Designing a minibinder for an ArsR family regulator

How can a small protein cover a greasy surface while accommodating the charges scattered around it? That is the problem posed by this site on a DNA-binding ArsR family transcriptional regulator from Phyllobacterium, whose helices present aromatic and aliphatic side chains among arginines, lysines and glutamates. All structures and binding effects described here are computed predictions, not measurements.

The target sequence is: MSEVDIFKALADPTRRAVFERLADGEKNATELREGFSLSQPAMSQHLAVLRSAGLVAEQKSGRHVHYRVNPDGLAQLHQWLHRYRAFWPQRVDELKQLLKEMDQ

The starting binder, 73 residues long, is: PSIIEYLIEVIARLSGEPRETKGIFERIFERAREKGLLEEAEEVLFWVAGPPSIPGTPEARERVKNILKAILQ

A model of the two together, with the target as the first chain:
Amino acid sequence: MSEVDIFKALADPTRRAVFERLADGEKNATELREGFSLSQPAMSQHLAVLRSAGLVAEQKSGRHVHYRVNPDGLAQLHQWLHRYRAFWPQRVDELKQLLKEMDQ
Amino acid sequence: PSIIEYLIEVIARLSGEPRETKGIFERIFERAREKGLLEEAEEVLFWVAGPPSIPGTPEARERVKNILKAILQ
């Protein structure tokens, strides 16, 4: 299971922004780079990481390549959230303990 | 909504104390924005939300504590 890979792929703020642009709709490389100060190789690298994690897919439409969110990747993200929800009360309690410790 | 906002909302709803939990993250992110430490605040959030293997180390806990001091003190 690649939950750690999905988590790591979305920990980078630039990759999150790229992923969120694609969540608004499928885009080609030119459309996707609008609003980013990224070279074409840098954008390709971010897309490769997202594709490797299963979050993004390429789709050819004639001679153009479009990128879109992969529905299977979203399902894995939702399963990750569901699987670990039982631990979140404990994690929130740990956060509260840290907040109390720093007040000393 | 962003992935960050989505995670905060889901964690708060499922925590058993939704208003208190949401308030904690809102305070953290508000102060982090003021100090230019938003990426550090996100690290705290992912420590809470991430797989058990990531948040389970003493080193990760200590790093999160230092981030909270930087943001809130």

The binder meets the target with four helices and the loops around them. Each round makes substitutions in the best design so far, called the reference, and they carry forward only if the variant takes its place.

What happens with Ser15Ala in helix 1 and Pro52Ala in the loop after helix 3? Predicted affinity is essentially unchanged, so the starting design remains the reference. Ala15 keeps serine's contact with target Val92 and adds Trp88, while Ala52 gives up proline's contacts with target Tyr84 and Phe87 and a backbone hydrogen bond to Arg91. The effects may cancel, or both may be small.

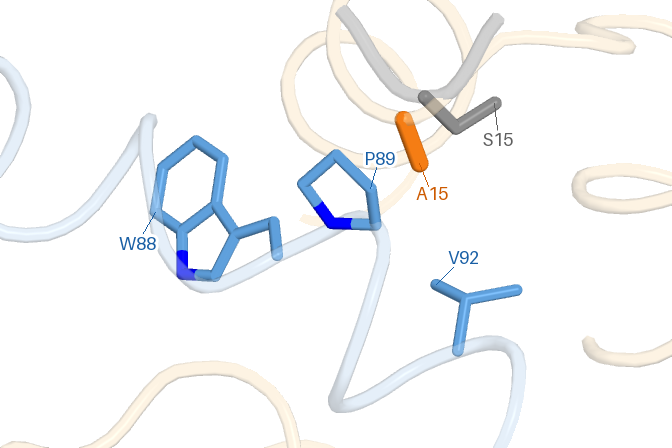
Ser15Ala is shown near target Trp88, Pro89 and Val92, with the old side chain gray, the new one orange and target residues blue. Each close-up shows one of several predicted models, with close polar atoms joined by dashes; only those that persist from model to model count as bonds in the text.

Does Pro1Ser, at the binder's amino terminus, make a difference? Binding is expected to stay about the same, and the reference stands. Neither residue makes lasting contact with the target, which probably explains the indifference.

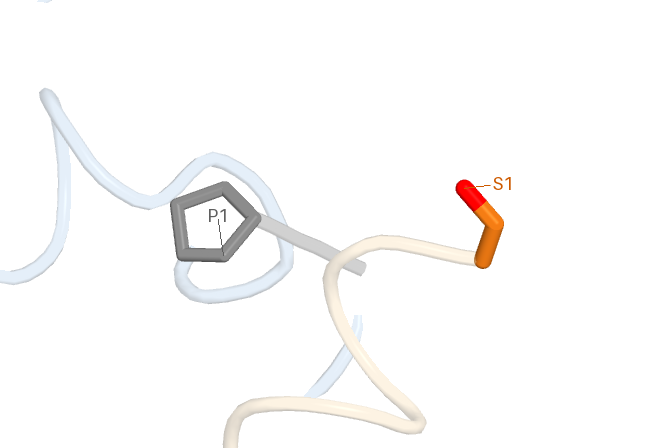
Pro1Ser is shown with the old binder laid onto the new pose and no target residue close enough to draw.

What about Ser2Phe in helix 1 together with Lys65Leu in helix 4? The pair brings a large predicted gain and becomes the reference. Ser2 only grazes target Glu20, whereas Phe2 lies against Phe19, Glu20 and Ala23 and forms a backbone hydrogen bond to Glu20. Leu65 gives up lysine's salt bridge to target Glu101 but still touches that residue and Leu98, and adds Met102. Burying more nonpolar surface plausibly outweighs the lost charge pair, though neither substitution can be credited alone.

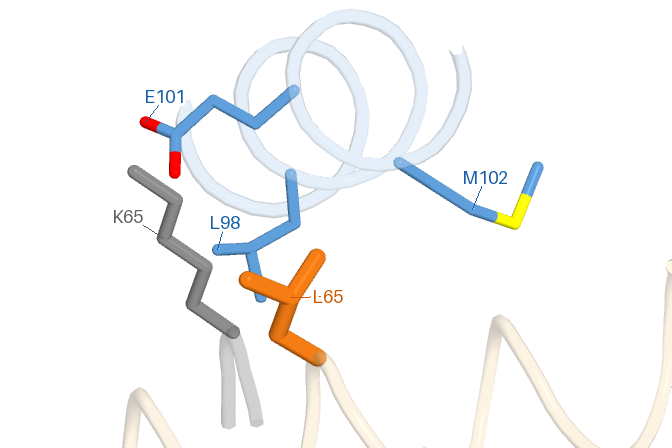
Lys65Leu is shown with target Leu98, Glu101 and Met102.

How does the binder fare with Phe2Gln and, in helix 3, Phe46His? Predicted affinity decreases sharply. In the reference, binder Phe46 sits among target Phe7, Leu10, Ala11 and Arg16, while Phe2 covers the patch around target Phe19. The variant cannot be placed reliably on the target, so its contacts are unknown. Making both side chains more polar may remove too much hydrophobic anchoring.

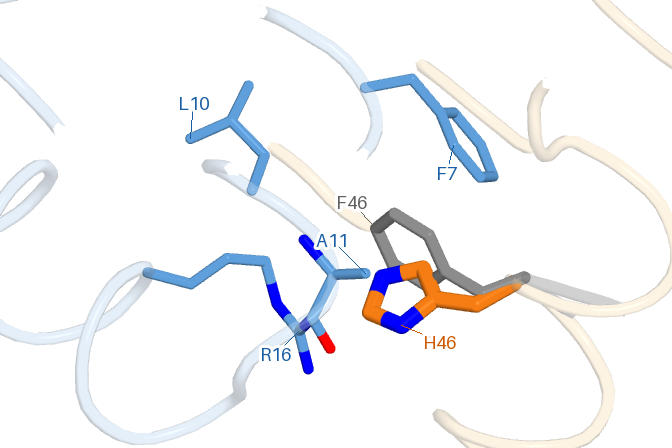
Phe46His is shown near target Phe7, Leu10, Ala11 and Arg16, with the variant laid onto the earlier design's pose.

What do the branched side chains of Phe2Ile and Leu65Val do? This variant is expected to be a much weaker binder. Ile2 holds on to target Glu20 but loses Phe19 and Ala23, and Val65 reaches only target Leu98. Both replacements are hydrophobic, which suggests that size and shape also matter at one or both positions.

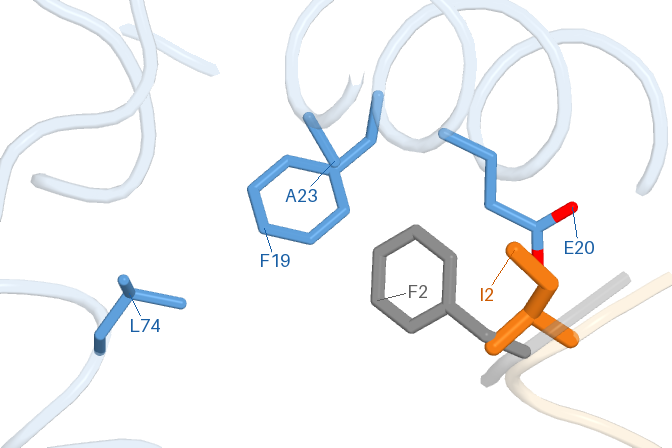
Phe2Ile is shown with target Phe19, Glu20, Ala23 and Leu74.

What follows from Gly56Arg, in the loop after helix 3? Predicted affinity increases, making this the new reference. Glycine has no stable contact, but arginine forms a salt bridge with target Glu94 and rests against Arg91. The new interactions apparently outweigh the cost of bringing two positive charges close together.

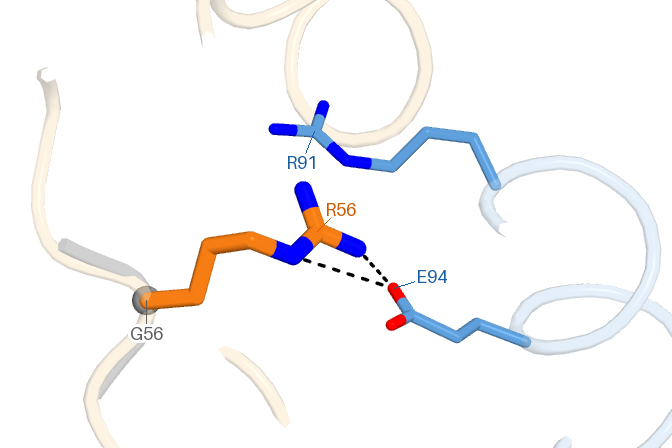
Gly56Arg is shown with target Arg91 and Glu94.

How do Ile11Val in helix 1 and Ser53Tyr in that same loop affect binding? The result is a predicted loss. Tyr53 goes beyond serine's faint contact, meeting target Val4 and Tyr84 and hydrogen bonding to the Val4 backbone. Val11, however, only brushes target Trp88, against which isoleucine rests. The shorter side chain may cost more than the tyrosine offers.

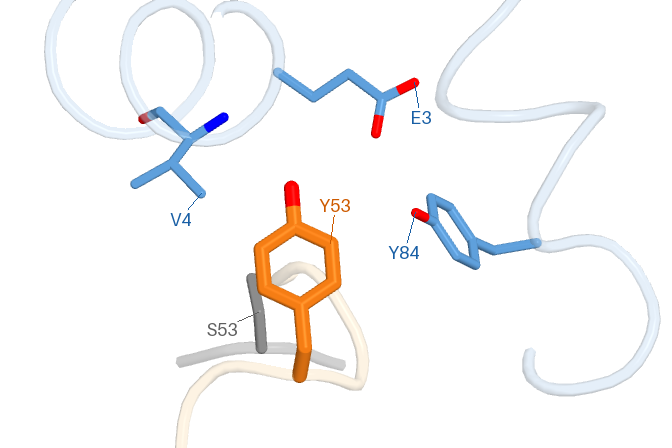
Ser53Tyr is shown with target Glu3, Val4 and Tyr84.

What if Ile3Pro in helix 1 is paired with Gly50Gln just after helix 3? Predicted affinity decreases. Gln50 adds contact with target Phe7, but Pro3 loses target Phe19 and Glu20, and the neighbouring binder Phe2 lets go of target Glu20 and Ala23. Proline has no amide hydrogen to donate, which may help explain why the backbone hydrogen bonds to target Glu20 disappear.

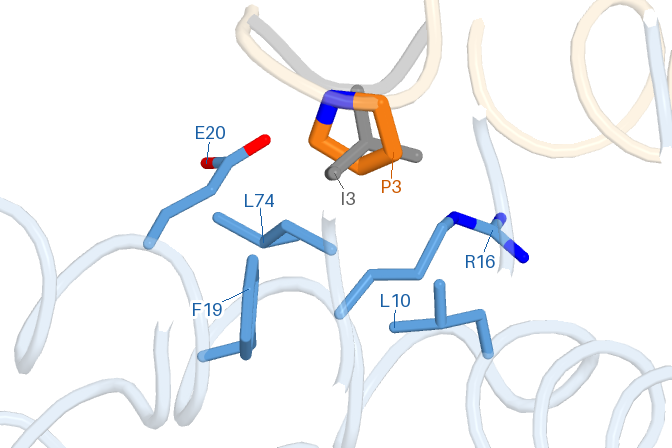
Ile3Pro is shown with target Leu10, Arg16, Phe19 and Glu20.

Where do Phe46Ser and the loop substitution Pro51Arg lead? They produce a large predicted loss. Of the target residues surrounding the phenylalanine ring, Ser46 retains only Phe7. Arg51 keeps target Val4 and gains a backbone hydrogen bond to Arg91, but abandons Glu3, Phe7 and Trp80. Lost nonpolar contact at either position could be responsible.

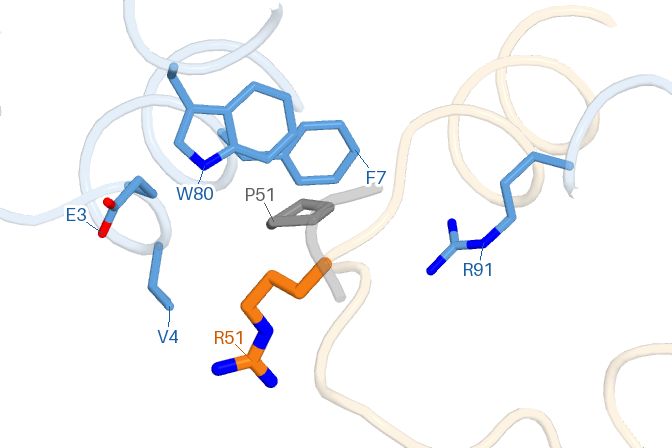
Pro51Arg is shown with target Glu3, Val4, Phe7, Trp80 and Arg91.

And if Pro51Arg comes with Leu68Asn in helix 4 instead? A weaker binder than the reference is expected. Arg51 again makes the backbone hydrogen bond, but of proline's target partners it keeps only Trp80. Asn68 retains target Leu99 and loses Leu95 and Leu98. The milder decline hints that Phe46Ser is costlier than Leu68Asn, although neither round isolates a substitution.

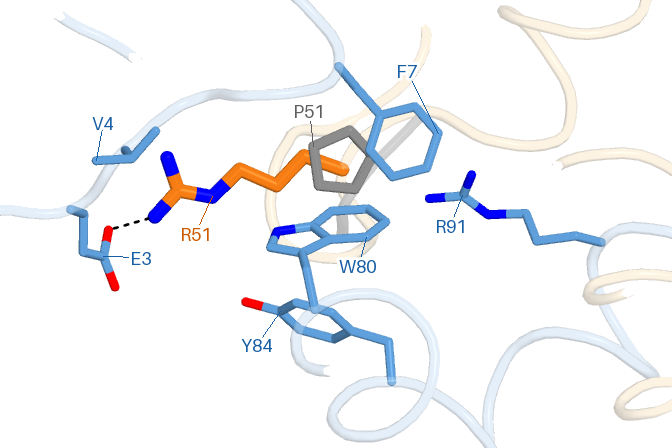
Pro51Arg is shown with target Glu3, Val4, Phe7, Trp80, Tyr84 and Arg91.

What comes of Leu7Phe in helix 1 combined with Gly50Ala? This design is expected to be a stronger binder and becomes the reference. Where leucine touches only target Leu81, the new ring also reaches Leu77 and Trp80. Ala50 preserves the backbone hydrogen bond to target Arg91 and adds contact with the target's Phe7. Both seem to fill available space, and their contributions cannot be separated.

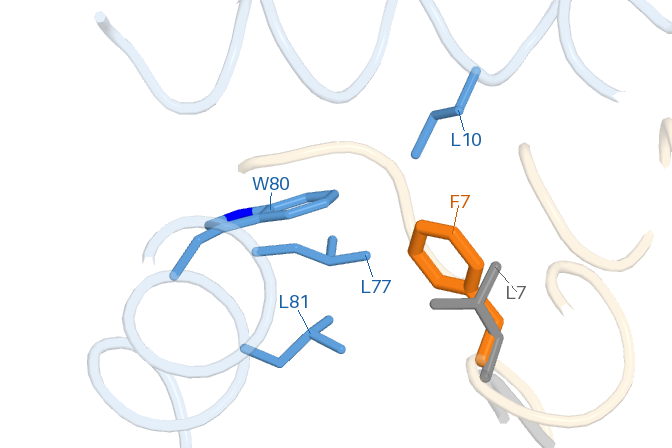
Leu7Phe is shown with target Leu10, Leu77, Trp80 and Leu81.

How does the interface respond to Ala49Glu, at the end of helix 3? Predicted affinity decreases steeply. Alanine lightly touches target Phe7, Trp80, Trp88 and Arg91, while glutamate presses against Phe7 and Trp88 with no salt bridge. Stripping water from a carboxylate is costly, and these aromatic surroundings probably offer little compensation.

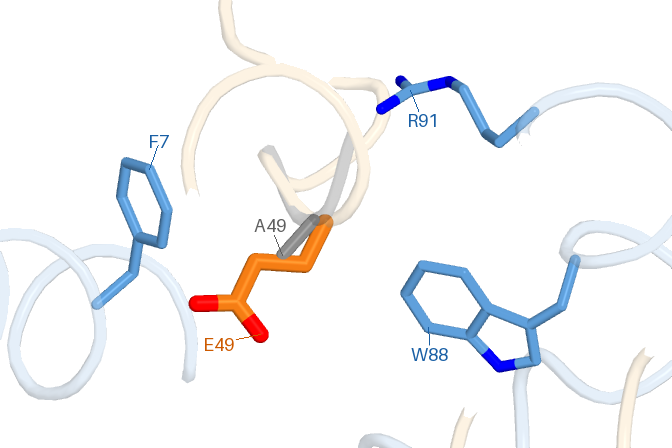
Ala49Glu is shown with target Phe7, Trp88 and Arg91.

What is the effect of Ile4Pro in helix 1 with Ile54Val in the loop after helix 3? This round gives a predicted loss. Pro4 still touches target Arg16, but Val54 no longer holds the isoleucine's contacts with target Val4 and Phe7. The shorter reach may be the cause, though proline could also disturb the helix.

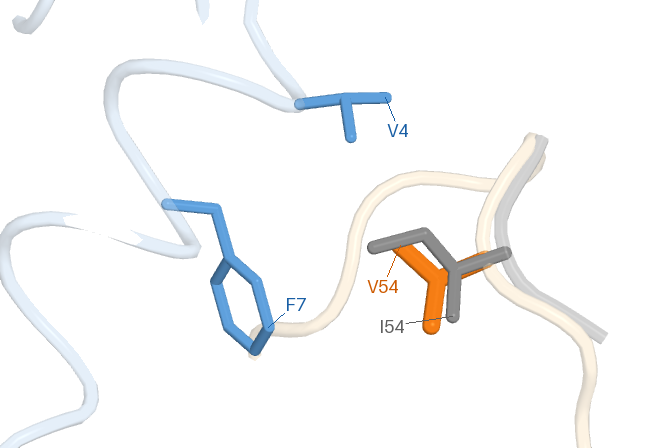
Ile54Val is shown with target Val4 and Phe7.

What does Ile11Lys do on its own? The variant is expected to be a far weaker binder. Lysine still lies against target Trp88, and although binder Ser15 loses target Val92, the contacts hardly explain so large a change. A likely reason is the penalty for placing a charge in a nonpolar part of the interface.

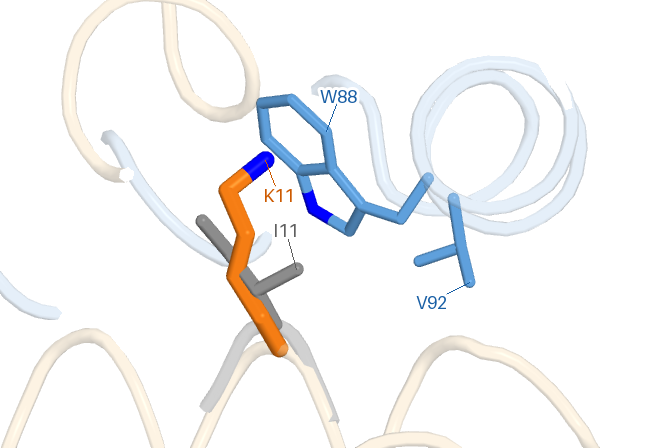
Ile11Lys is shown with target Trp88 and Val92.

Does Leu68Met change the picture? Predicted affinity holds about level, and the reference is kept. In the current reference, Leu68 touches target Leu98 and Leu99, and methionine keeps both and adds Leu95. The position seems to tolerate a similar hydrophobic side chain without profiting from the extra contact.

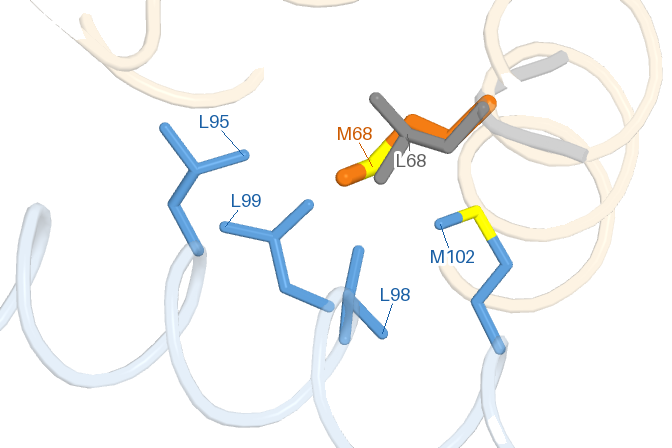
Leu68Met is shown with target Leu95, Leu98, Leu99 and Met102.

What happens when Ile3Lys joins Glu17Trp, in the loop after helix 1? A large predicted loss follows. Lys3 trades isoleucine's contacts with target Arg16, Phe19 and Glu20 for a backbone hydrogen bond to Arg16, and binder Phe2 loses target Glu20 and Ala23. Trp17 reaches target Trp88 but forfeits the salt bridge to Lys96. Either substitution could contribute.

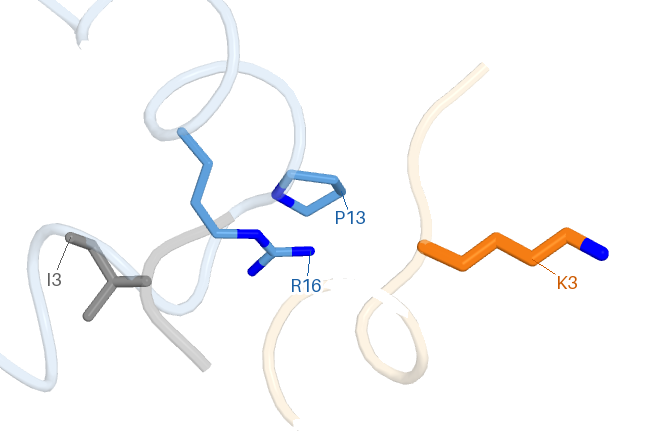
Ile3Lys is shown near target Pro13 and Arg16, with the old binder laid onto the new pose.

The best design overall carries Ser2Phe, Leu7Phe, Gly50Ala, Gly56Arg and Lys65Leu. Its interface is modelled with confidence, and it is expected to be a much stronger binder than the starting design.

Its sequence is: PFIIEYFIEVIARLSGEPRETKGIFERIFERAREKGLLEEAEEVLFWVAAPPSIPRTPEARERVLNILKAILQ

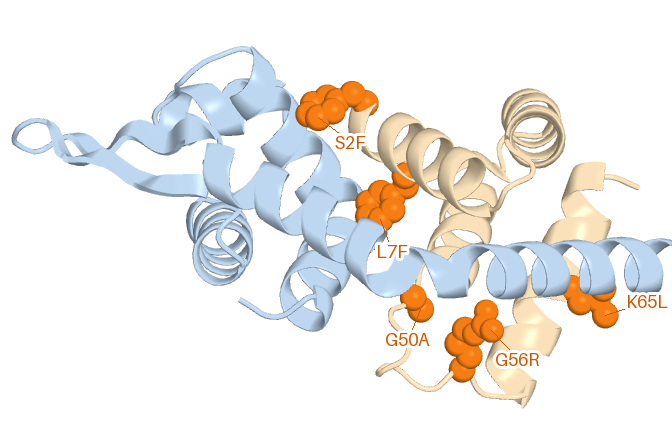
The final complex is shown with the target pale blue, the binder pale orange and the side chains that differ from the start as orange spheres.

What, then, does this target want? The predictions favor broad, well-fitted hydrophobic coverage. On binder helix 1, that means Phe2 and Ile3 near target Phe19 with their backbone hydrogen bonds to target Glu20 intact, phenylalanine at position 7 beside target Trp80, and Ile11 against target Trp88. Binder Phe46, Ala50, Pro51 and Ile54 gather around the target's Phe7, while Leu65 and either leucine or methionine at position 68 cover the surface around target Leu98. Many of these preferences rest on paired substitutions, so they are less certain individually.

Charge is favored where it finds a partner, as binder Arg56 does in target Glu94. The predictions argue against lysine at binder position 11 and glutamate in place of the small Ala49. More tentatively, they also discourage proline at positions 3 and 4, and smaller or more polar replacements for the hydrophobic anchors.